# Mutating an antibody Fv against a phage T4 protein

The starting design is an antibody Fv that sits across several loops and a helical patch of its target, the uncharacterized 12.4 kDa protein from the nrdA-td intergenic region of Enterobacteria phage T4.

Target sequence: MTNYSSVGRLCRVVNKYKSDFDVNIHRGTFWGNYVGKDAGSREAAIELFKKDFIRRIKSGEITKAHLEPLRGMRLGCTCKPKPCHGDIIAHIVNRLFKDDFQVEDLCN

Starting design: VH: QVQLQQSGPRLVRPSQTLSLTCAISGDSITNRNYSWSWIRQSPSRGLEWLGRTLFYPEFKNDYAVSVKSRITVNPDTSRNQFTLQLNSVTPEDTALYYCARLDEKKLAFDIWGQGTLVTVSS VL: QSALTQPASVSGSPGQSITISCTGTSSDLVDDDGVSWYQQHPDKAPKVLLYELSKRASGVSSRFSGSKSGNTASLTISGLQAEDQADYHCSSVLKEQLRVFGGGTKLTVL

The predicted pose of the binder on its target:
């Protein structure tokens, strides 16, 4: 009925100062939020990142091969428990590797 | 034990291409936890990051704005090495050149080559 | 001119504490995640001392510590020793995946 056991296999964001992590997503890495630098709020920065990230995936700049190594990984940022761009990355990774989901299904 | 061993010519004439090689032992250039950079040092500019290559899951390069039009970093998986090419050099490119490994989790250069002093002059 | 500014030189006597500053043109250039410090003895390659502003690299003495205030990161060396005489460089992320170093600071132990 309910599949409770799958939580630990999802890509997710952790605070890298408070727990072990697998992949650093801070500025300076491939996964940094560079378009959100000039946004006026955290929410605006994340929305800019989301739009740009989806555009890069649809254009082929970021491929499933770039994203697959993130499956089940702890993405390290400094933001948690506050929202961050890593939440967008984790959500898309967790969606893209489900059966029947395609890059073309991503909404802008 | 990871080591970076540099090689290449020490004298280059103006307008020519500076070419240096960094050989990696004890780790793989395709290790996704690390990226591989070229950094140079001169009395007037100090340490100056030039560019890097990162395998994830194919090589992606990034270059400093100041040299972007002239620089190429070439990874070579079969030889486990990466090269620097800097075109159209001038005497201002005279510097001590280092290759260095960046730990992508710590965002720090934890292993450096021995350095190669390259002089650009007639 | 670098986006990170360091004093050209500092000096101290054995046993004293000294601080080397690294001031960015904005606060995000000295945030906790991207700041690292390097020690360089004459004719040697740089060696990492600190990463993530204040975390010591493996084998680095607890005499080395890092902090920040505003746009300035600081390296503090306590219990100054003769072998601490070297050049010290700060580094951070400039934008996207670009790196930047400060101009370097020569520490003289008197």
């Amino acid at each position: 009925m309910t599949n409770y056991s799958s939580v630990g296999r999802l890509c997710r964001v952790v605070n890298k100062y408070k727990s072990d992590f697998d992949v650093n997503i801070h500025r300076g890495t491939f996964w940094g939020n560079y378009v959100g630098k000039d946004a006026g709020s955290r929410e605006a920065a994340i929305e800019l990142f989301k739009k740009d990230f989806i555009r890069r995936i649809k254009s082929g700049e970021i491929t499933k091969a770039h994203l697959e190594p993130l499956r089940g990984m702890r993405l390290g940022c400094t933001c948690k428990p506050k929202p961050c761009h890593g939440d967008i990355i984790a959500h898309i990774v967790n969606r893209l590797f489900k059966d029947d989901f395609q890059v073309e299904d991503l909404c802008n | 034990q990871v080591q970076l061993q540099q090689s290449g010519p020490r004298l280059v004439r103006p307008s020519q291409t500076l070419s240096l090689t960094c050989a990696i032992s004890g780790d793989s250039i395709t290790n996704r936890n690390y990226s591989w950079s070229w950094i140079r040092q001169s009395p007037s500019r100090g340490l100056e990051w030039l560019g890097r290559t990162l395998f994830y899951p194919e090589f992606k390069n990034d270059y400093a704005v100041s040299v972007k039009s002239r620089i190429t970093v070439n990874p070579d998986t079969s030889r486990n090495q990466f090269t620097l090419q800097l075109n159209s050099v001038t005497p201002e490119d005279t510097a001590l050149y280092y290759c260095a490994r960046l730990d992508e989790k710590k965002l720090a250069f934890d292993i450096w080559g021995q350095g190669t002093l390259v002089t650009v002059s007639s | 001119q670098s986006a990170l500014t360091q004093p050209a030189s500092v000096s101290g006597s054995p046993g004293q504490s000294i601080t080397i500053s690294c001031t960015g043109t904005s606060s995000d250039l000295v945030d906790d995640d991207g700041v690292s410090w390097y020690q360089q003895h004459p004719d040697k390659a740089p060696k990492v001392l600190l990463y993530e502003l204040s975390k010591r690299a493996s084998g680095v003495s607890s005499r080395f510590s890092g902090s920040k205030s505003g746009n300035t990161a600081s390296l503090t060396i306590s219990g100054l020793q003769a072998e601490d005489q070297a050049d010290y460089h700060c580094s951070s992320v400039l934008k996207e995946q670009l790196r930047v170093f400060g101009g370097g600071t020569k520490l003289t132990v008197l």

All structures and outcomes here come from computed models of the interface, with nothing measured. Numbering is sequential along each chain, rather than by an antibody scheme, and binder residues are marked VH or VL.

Acidic VL residues meet basic target residues: VL Asp28 and Asp31 form salt bridges with target Arg27, and VL Asp33 and Glu52 with target Lys16. CDR-L3 lies along target Arg27, Gly28, Thr29 and Tyr34. VH Lys105 reaches target Phe21, Asp22 and Asn24, while VH Arg32, Tyr56 and Pro57 cover the helical patch of target Ala65, His66 and Pro69.

Each trial mutates the parent, meaning the best design so far, and is compared with it.

## 1. VL p.Glu96Phe

VL Glu96, in CDR-L3, rests against target Tyr34, and its backbone hydrogen-bonds to target Gly28 and Tyr34. Does phenylalanine here give the target a stronger partner?

No, an equivalent one is predicted, and the parent stays. Phenylalanine keeps all of these contacts, which suggests they do not need a negative charge.

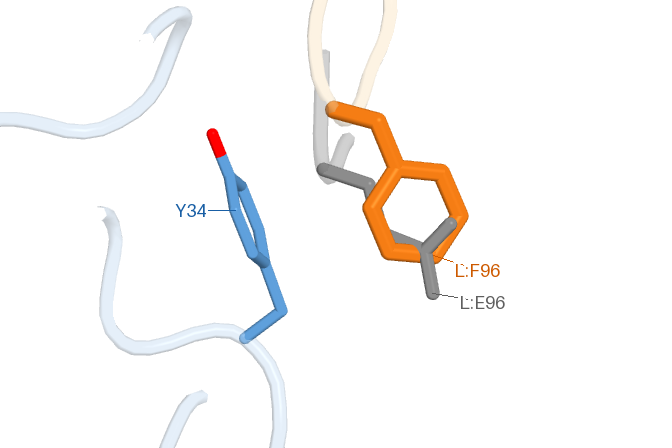
VL p.Glu96Phe is shown beside target Tyr34, with the old side chain gray, the new one orange and the target blue. Here and below, any dashes link polar atoms that lie close in one sampled model; the text follows the consensus of the predictions, so the two can differ.

## 2. VL p.Gly34Thr

VL Gly34, in CDR-L1, has no lasting contact with the target. Does threonine help or hurt?

It helps predicted binding, and this variant becomes the parent. Threonine settles against target Arg27, while VL Val93 stops packing there. The added side chain probably fills space that glycine leaves empty.

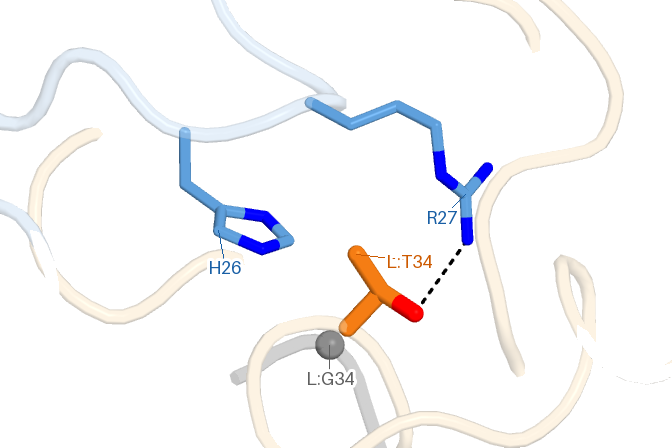
VL p.Gly34Thr is shown with target His26 and Arg27.

## 3. VL p.Leu29Val

VL Leu29, in CDR-L1, only grazes target Arg27. Would a valine variant lose grip on the target?

No, its modelled grip stays the same, and leucine is retained. The shorter valine has no consistent contact, but so marginal a touch probably contributes little.

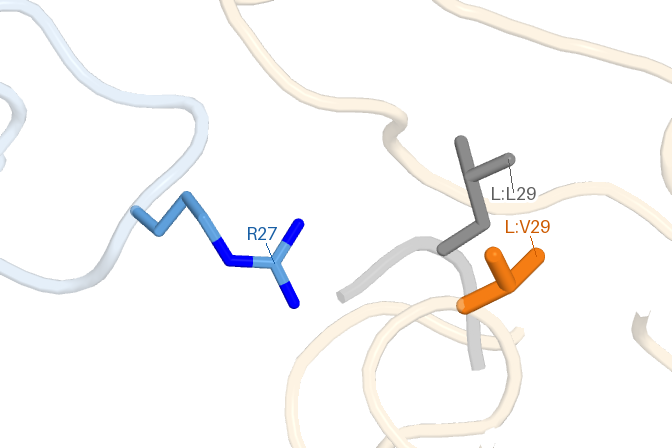
VL p.Leu29Val is shown with target Arg27.

## 4. VH p.Arg32Val

VH Arg32, in CDR-H1, leans on target Pro69. Does valine make a stronger partner than the parent?

No, the two are computed to be about equal, so arginine stays. The contact with target Pro69 disappears, and VH Tyr56 trades target His66 for Phe30. Either the arginine adds little or this shift compensates.

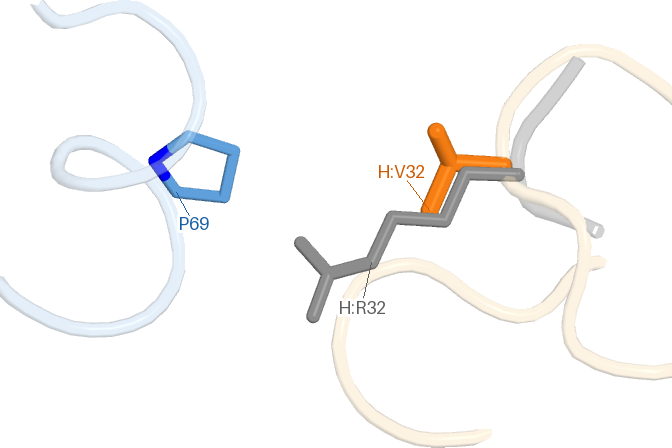
VH p.Arg32Val is shown with target Pro69.

## 5. VL p.Glu96Gly

VL Glu96 lies against target Tyr34, with backbone hydrogen bonds to that residue and target Gly28. Does removing its side chain help or hurt?

Neither, by prediction, and the parent stands. Glycine only brushes those residues, while VH Tyr56 gains a backbone hydrogen bond to target His66. The glutamate appears dispensable.

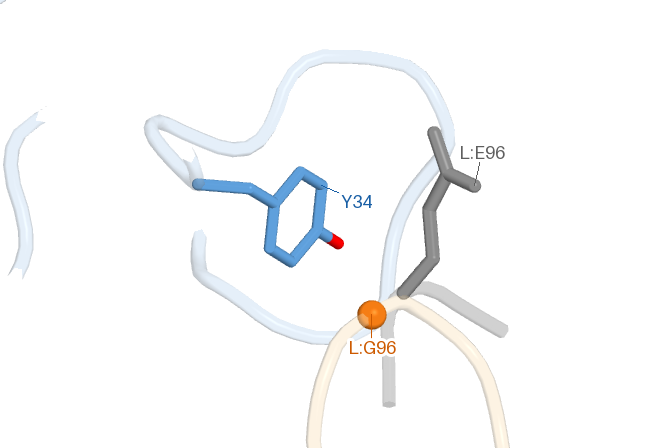
VL p.Glu96Gly is shown with target Tyr34.

## 6. VH p.Asp110Glu

VH Asp110, in CDR-H3, does not regularly touch the target. Would glutamate here loosen the grip?

No, the expected grip is unchanged, and aspartate remains. Glutamate also stays out of contact, so lengthening the side chain at constant charge probably matters little.

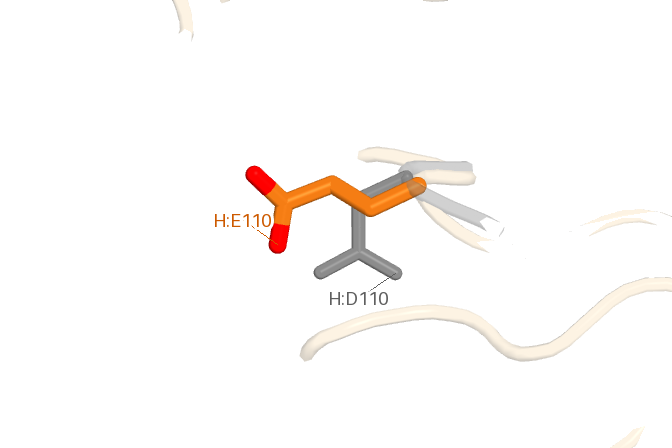
VH p.Asp110Glu is shown, with no target residue near enough to draw.

## 7. VL p.Val93Thr

VL Val93, in CDR-L3, sits against target Gly28 and hydrogen-bonds through its backbone to target Arg27. Does threonine give the target a stronger partner?

No, a weaker one is predicted, so valine stays. Both contacts survive. The backbone bond from VL Glu96 to target Gly28 is lost, but trial 3 loses it without penalty. A likelier cause is that threonine replaces a methyl with a hydroxyl, which is costly to shield from water.

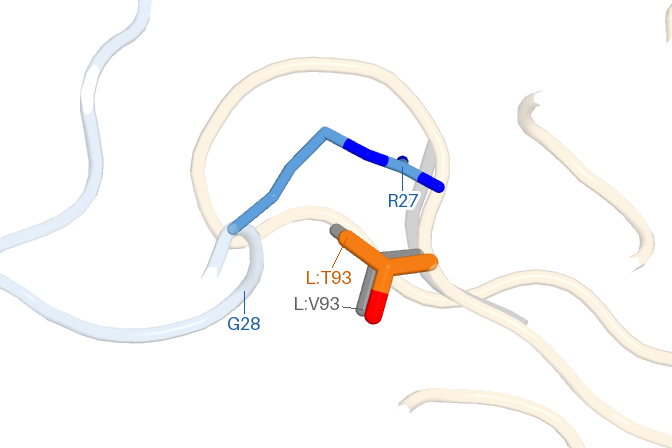
VL p.Val93Thr is shown with target Arg27 and Gly28.

## 8. VL p.Thr34His

VL Thr34 rests on target Arg27. Does the larger histidine help or hurt?

Neither, in the models, and threonine is kept. Histidine touches target His26 and Arg27, hydrogen-bonding to the arginine's backbone and side chain. Elsewhere, the salt bridge from VL Asp28 to target Lys37 goes. Such losses, or the cost of burying polar atoms, may cancel the new bonds.

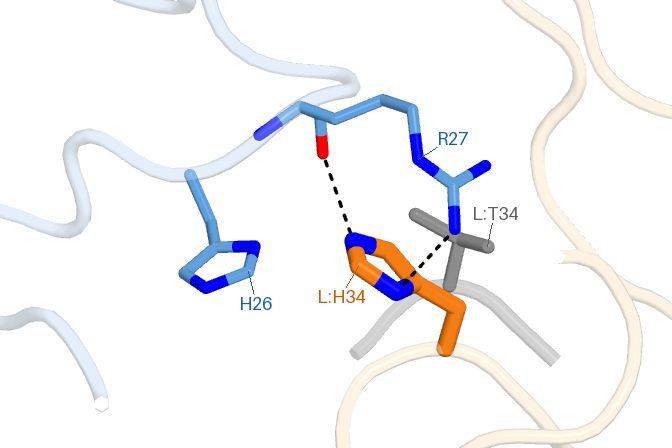
VL p.Thr34His is shown with target His26 and Arg27.

## 9. VL p.Gln97Tyr

VL Gln97, in CDR-L3, touches target Thr29. If the tyrosine variant were made, would it lose grip?

No, its predicted grip tightens, and it becomes the parent. Yet tyrosine holds no stable contact in this model. VL Glu96 gains contact with target Phe30 while losing its backbone bonds to target Gly28 and Tyr34. The loop may be resettling, but the contacts do not explain the gain.

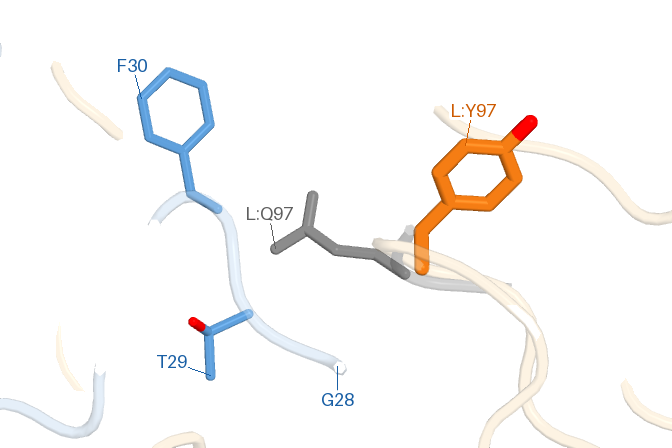
VL p.Gln97Tyr is shown with target Gly28, Thr29 and Phe30.

## 10. VL p.Lys95Leu and VL p.Glu96Tyr

In CDR-L3, VL Lys95 skims target Gly28 and Tyr34, and VL Glu96 lies against target Phe30 and Tyr34. Do leucine and tyrosine together make a stronger partner?

No, the computed partner is weaker, and both are dropped. Leucine remains peripheral, and tyrosine adds target Thr29. Target Arg27 loses its salt bridge to VL Asp31 and exchanges a backbone bond from VL Asp28 for a salt bridge. That disturbance may contribute, though neither mutation can be blamed alone.

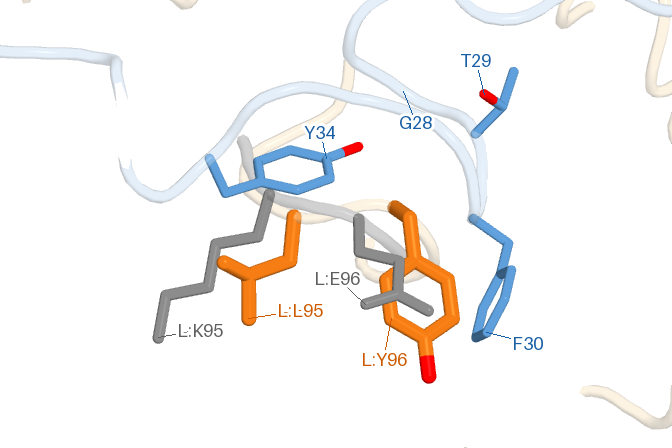
VL p.Lys95Leu and p.Glu96Tyr are shown with target Gly28, Thr29, Phe30 and Tyr34.

## 11. VH p.Tyr56Ile and VL p.Glu96Lys

VH Tyr56, in CDR-H2, covers target Trp31, His66 and Pro69 and hydrogen-bonds with the histidine. VL Glu96 touches target Phe30 and Tyr34. Does changing them to isoleucine and lysine help or hurt?

It helps, by prediction, and both enter the parent. Isoleucine nestles against target Phe30 and His66, lysine keeps only target Tyr34, and VH Glu58 gains a hydrogen bond to target His66. A compact hydrophobic residue may fit better, or the charge reversal may be favorable; this trial cannot separate them.

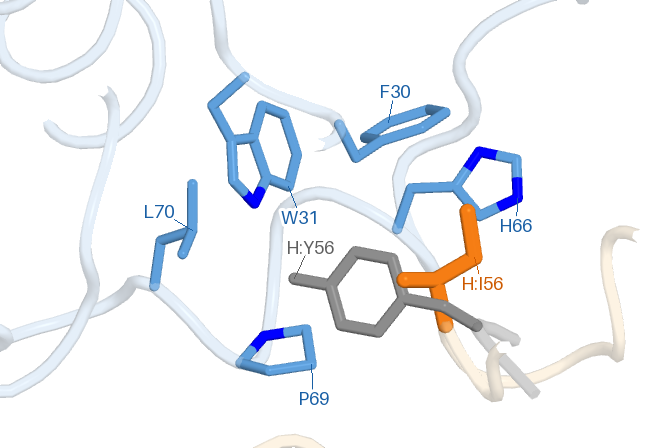
VH p.Tyr56Ile is shown with target Phe30, Trp31, His66, Pro69 and Leu70.

## 12. VH p.Leu107Gln

VH Leu107, in CDR-H3, lies over target Gly28. Would a glutamine variant lose grip?

No, the modelled grip holds level, and leucine stays. Glutamine makes the same contact, and VL Thr34 gains a hydrogen bond to target Arg27. The site seems to tolerate a polar side chain of similar size.

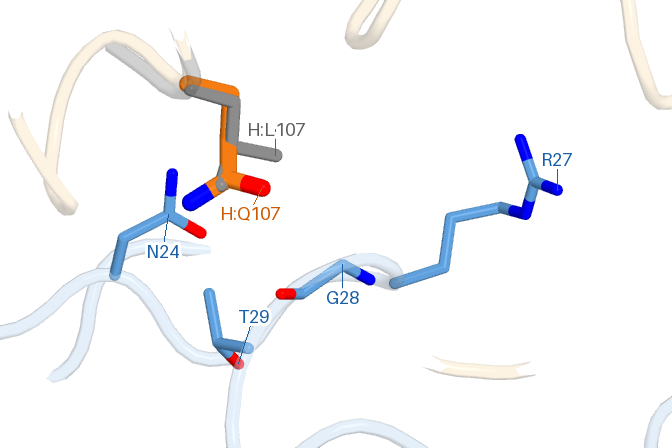
VH p.Leu107Gln is shown with target Asn24, Arg27, Gly28 and Thr29.

## 13. VH p.Pro57Ala

VH Pro57, in CDR-H2, meets target Ala65 on the helical patch. Does alanine give the target a stronger partner?

Yes, a stronger partner is predicted, and it becomes the parent. Alanine touches both target Ala65 and His66. Removing proline's rigid ring may let the loop sit more comfortably against the helix.

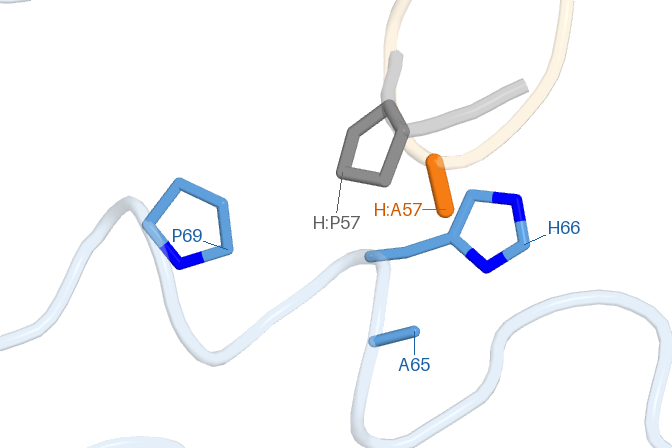
VH p.Pro57Ala is shown with target Ala65, His66 and Pro69.

## 14. VL p.Val30Ile and VL p.Asp33Gly

In CDR-L1, VL Val30 makes no sustained contact, whereas VL Asp33 forms a salt bridge with target Lys16 and hydrogen bonds with target Tyr17 and His26. Do isoleucine and glycine help or hurt?

Neither, as computed, so the parent is unchanged. Isoleucine stays clear of the target, and glycine scarcely reaches it. VL Asp31 leaves target Arg27 and hydrogen-bonds to target His26, while VL Thr34 packs against that arginine. These neighbors may make up for the missing aspartate.

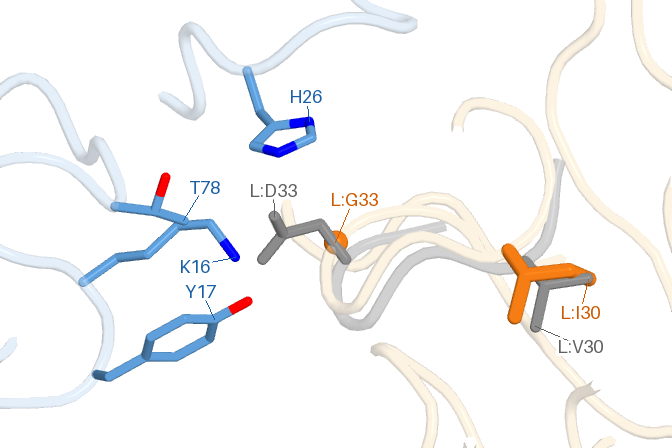
VL p.Val30Ile and p.Asp33Gly are shown with target Lys16, Tyr17, His26 and Thr78.

## 15. VH p.Leu107Met and VL p.Lys96Glu

VH Leu107 touches target Gly28, while VL Lys96 shares a backbone hydrogen bond with that glycine and rests on target Tyr34. Would a variant with methionine and glutamate lose grip?

Yes, its predicted grip loosens slightly, and neither is kept. Methionine adds target His26 and Thr29, and glutamate retains lysine's contacts. However, VH Glu104 loses target Asn24, VL Asp28 loses target Lys37, and VL Tyr97 loses a contact it has in the parent with target Phe30. These losses may outweigh the added packing, but which mutation causes them is unresolved.

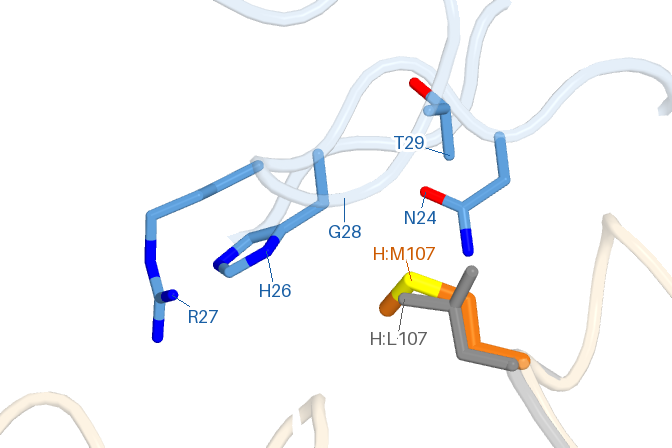
VH p.Leu107Met is shown with target Asn24, His26, Arg27, Gly28 and Thr29.

## 16. VL p.Leu98Ile

VL Leu98, in CDR-L3, has no persistent target contact. Does isoleucine make a stronger partner?

No, an equivalent one is expected, and the parent stays. Isoleucine also remains off the target, which probably explains the tolerance. The backbone bond from VH Glu104 to target Asn24 disappears without evident cost.

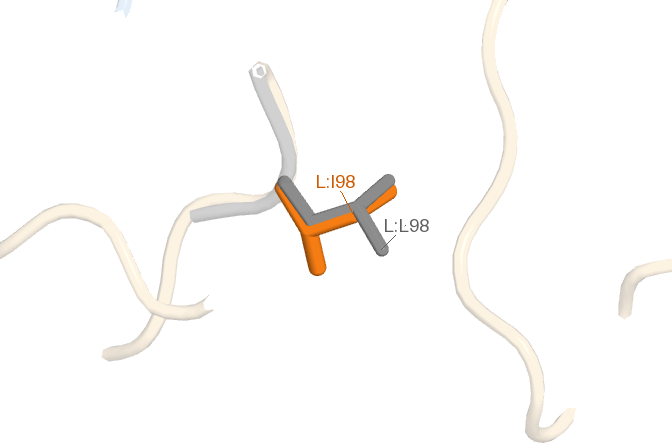
VL p.Leu98Ile is shown, with no target residue near enough to draw.

## The best design

The variant from trial 13 ranks highest, with predicted binding far better than the start and a confidently modelled interface. It carries VH p.Tyr56Ile and p.Pro57Ala, with VL p.Gly34Thr, p.Glu96Lys and p.Gln97Tyr.

Its sequence: VH: QVQLQQSGPRLVRPSQTLSLTCAISGDSITNRNYSWSWIRQSPSRGLEWLGRTLFIAEFKNDYAVSVKSRITVNPDTSRNQFTLQLNSVTPEDTALYYCARLDEKKLAFDIWGQGTLVTVSS VL: QSALTQPASVSGSPGQSITISCTGTSSDLVDDDTVSWYQQHPDKAPKVLLYELSKRASGVSSRFSGSKSGNTASLTISGLQAEDQADYHCSSVLKKYLRVFGGGTKLTVL

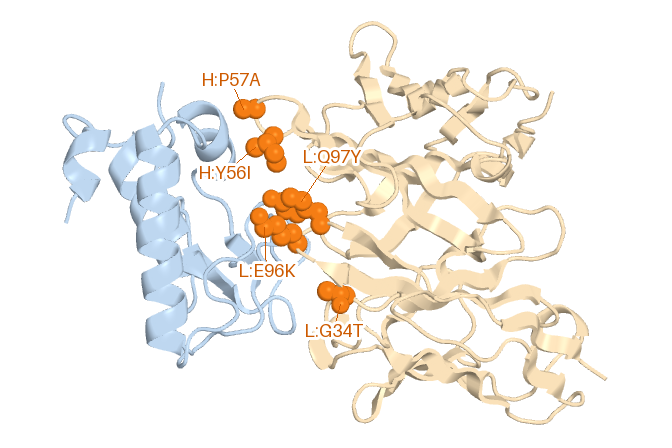
The whole final complex is shown with the target pale blue, the binder pale orange and the side chains that differ from the start as orange spheres.

## What this target wants from a binder

The favored model meets the target's basic residues with acids: VL Asp33 and Glu52 at target Lys16, VL Asp31 at target Arg27, and VL Asp28 at target Lys37. VL Asp33 appears replaceable, at least alongside VL p.Val30Ile. VH Lys105, never varied here, holds target Phe21 and Asn24.

Around target Arg27 and Gly28, the predictions favor threonine or histidine over glycine at VL 34, and nonpolar valine at VL 93. They prefer tyrosine at VL 97, which in the final model lies against target Thr29, Phe30 and Tyr34. VL 96 accepts varied side chains, with lysine favored only in paired mutations, and VH 107 takes leucine or glutamine.

At the helical patch, the predictions favor compact nonpolar residues: alanine at VH 57 and, together with VL Lys96, isoleucine at VH 56. They argue against polar threonine at VL 93, against VL Leu95 with VL Tyr96 and, mildly, against VH Met107 with VL Glu96.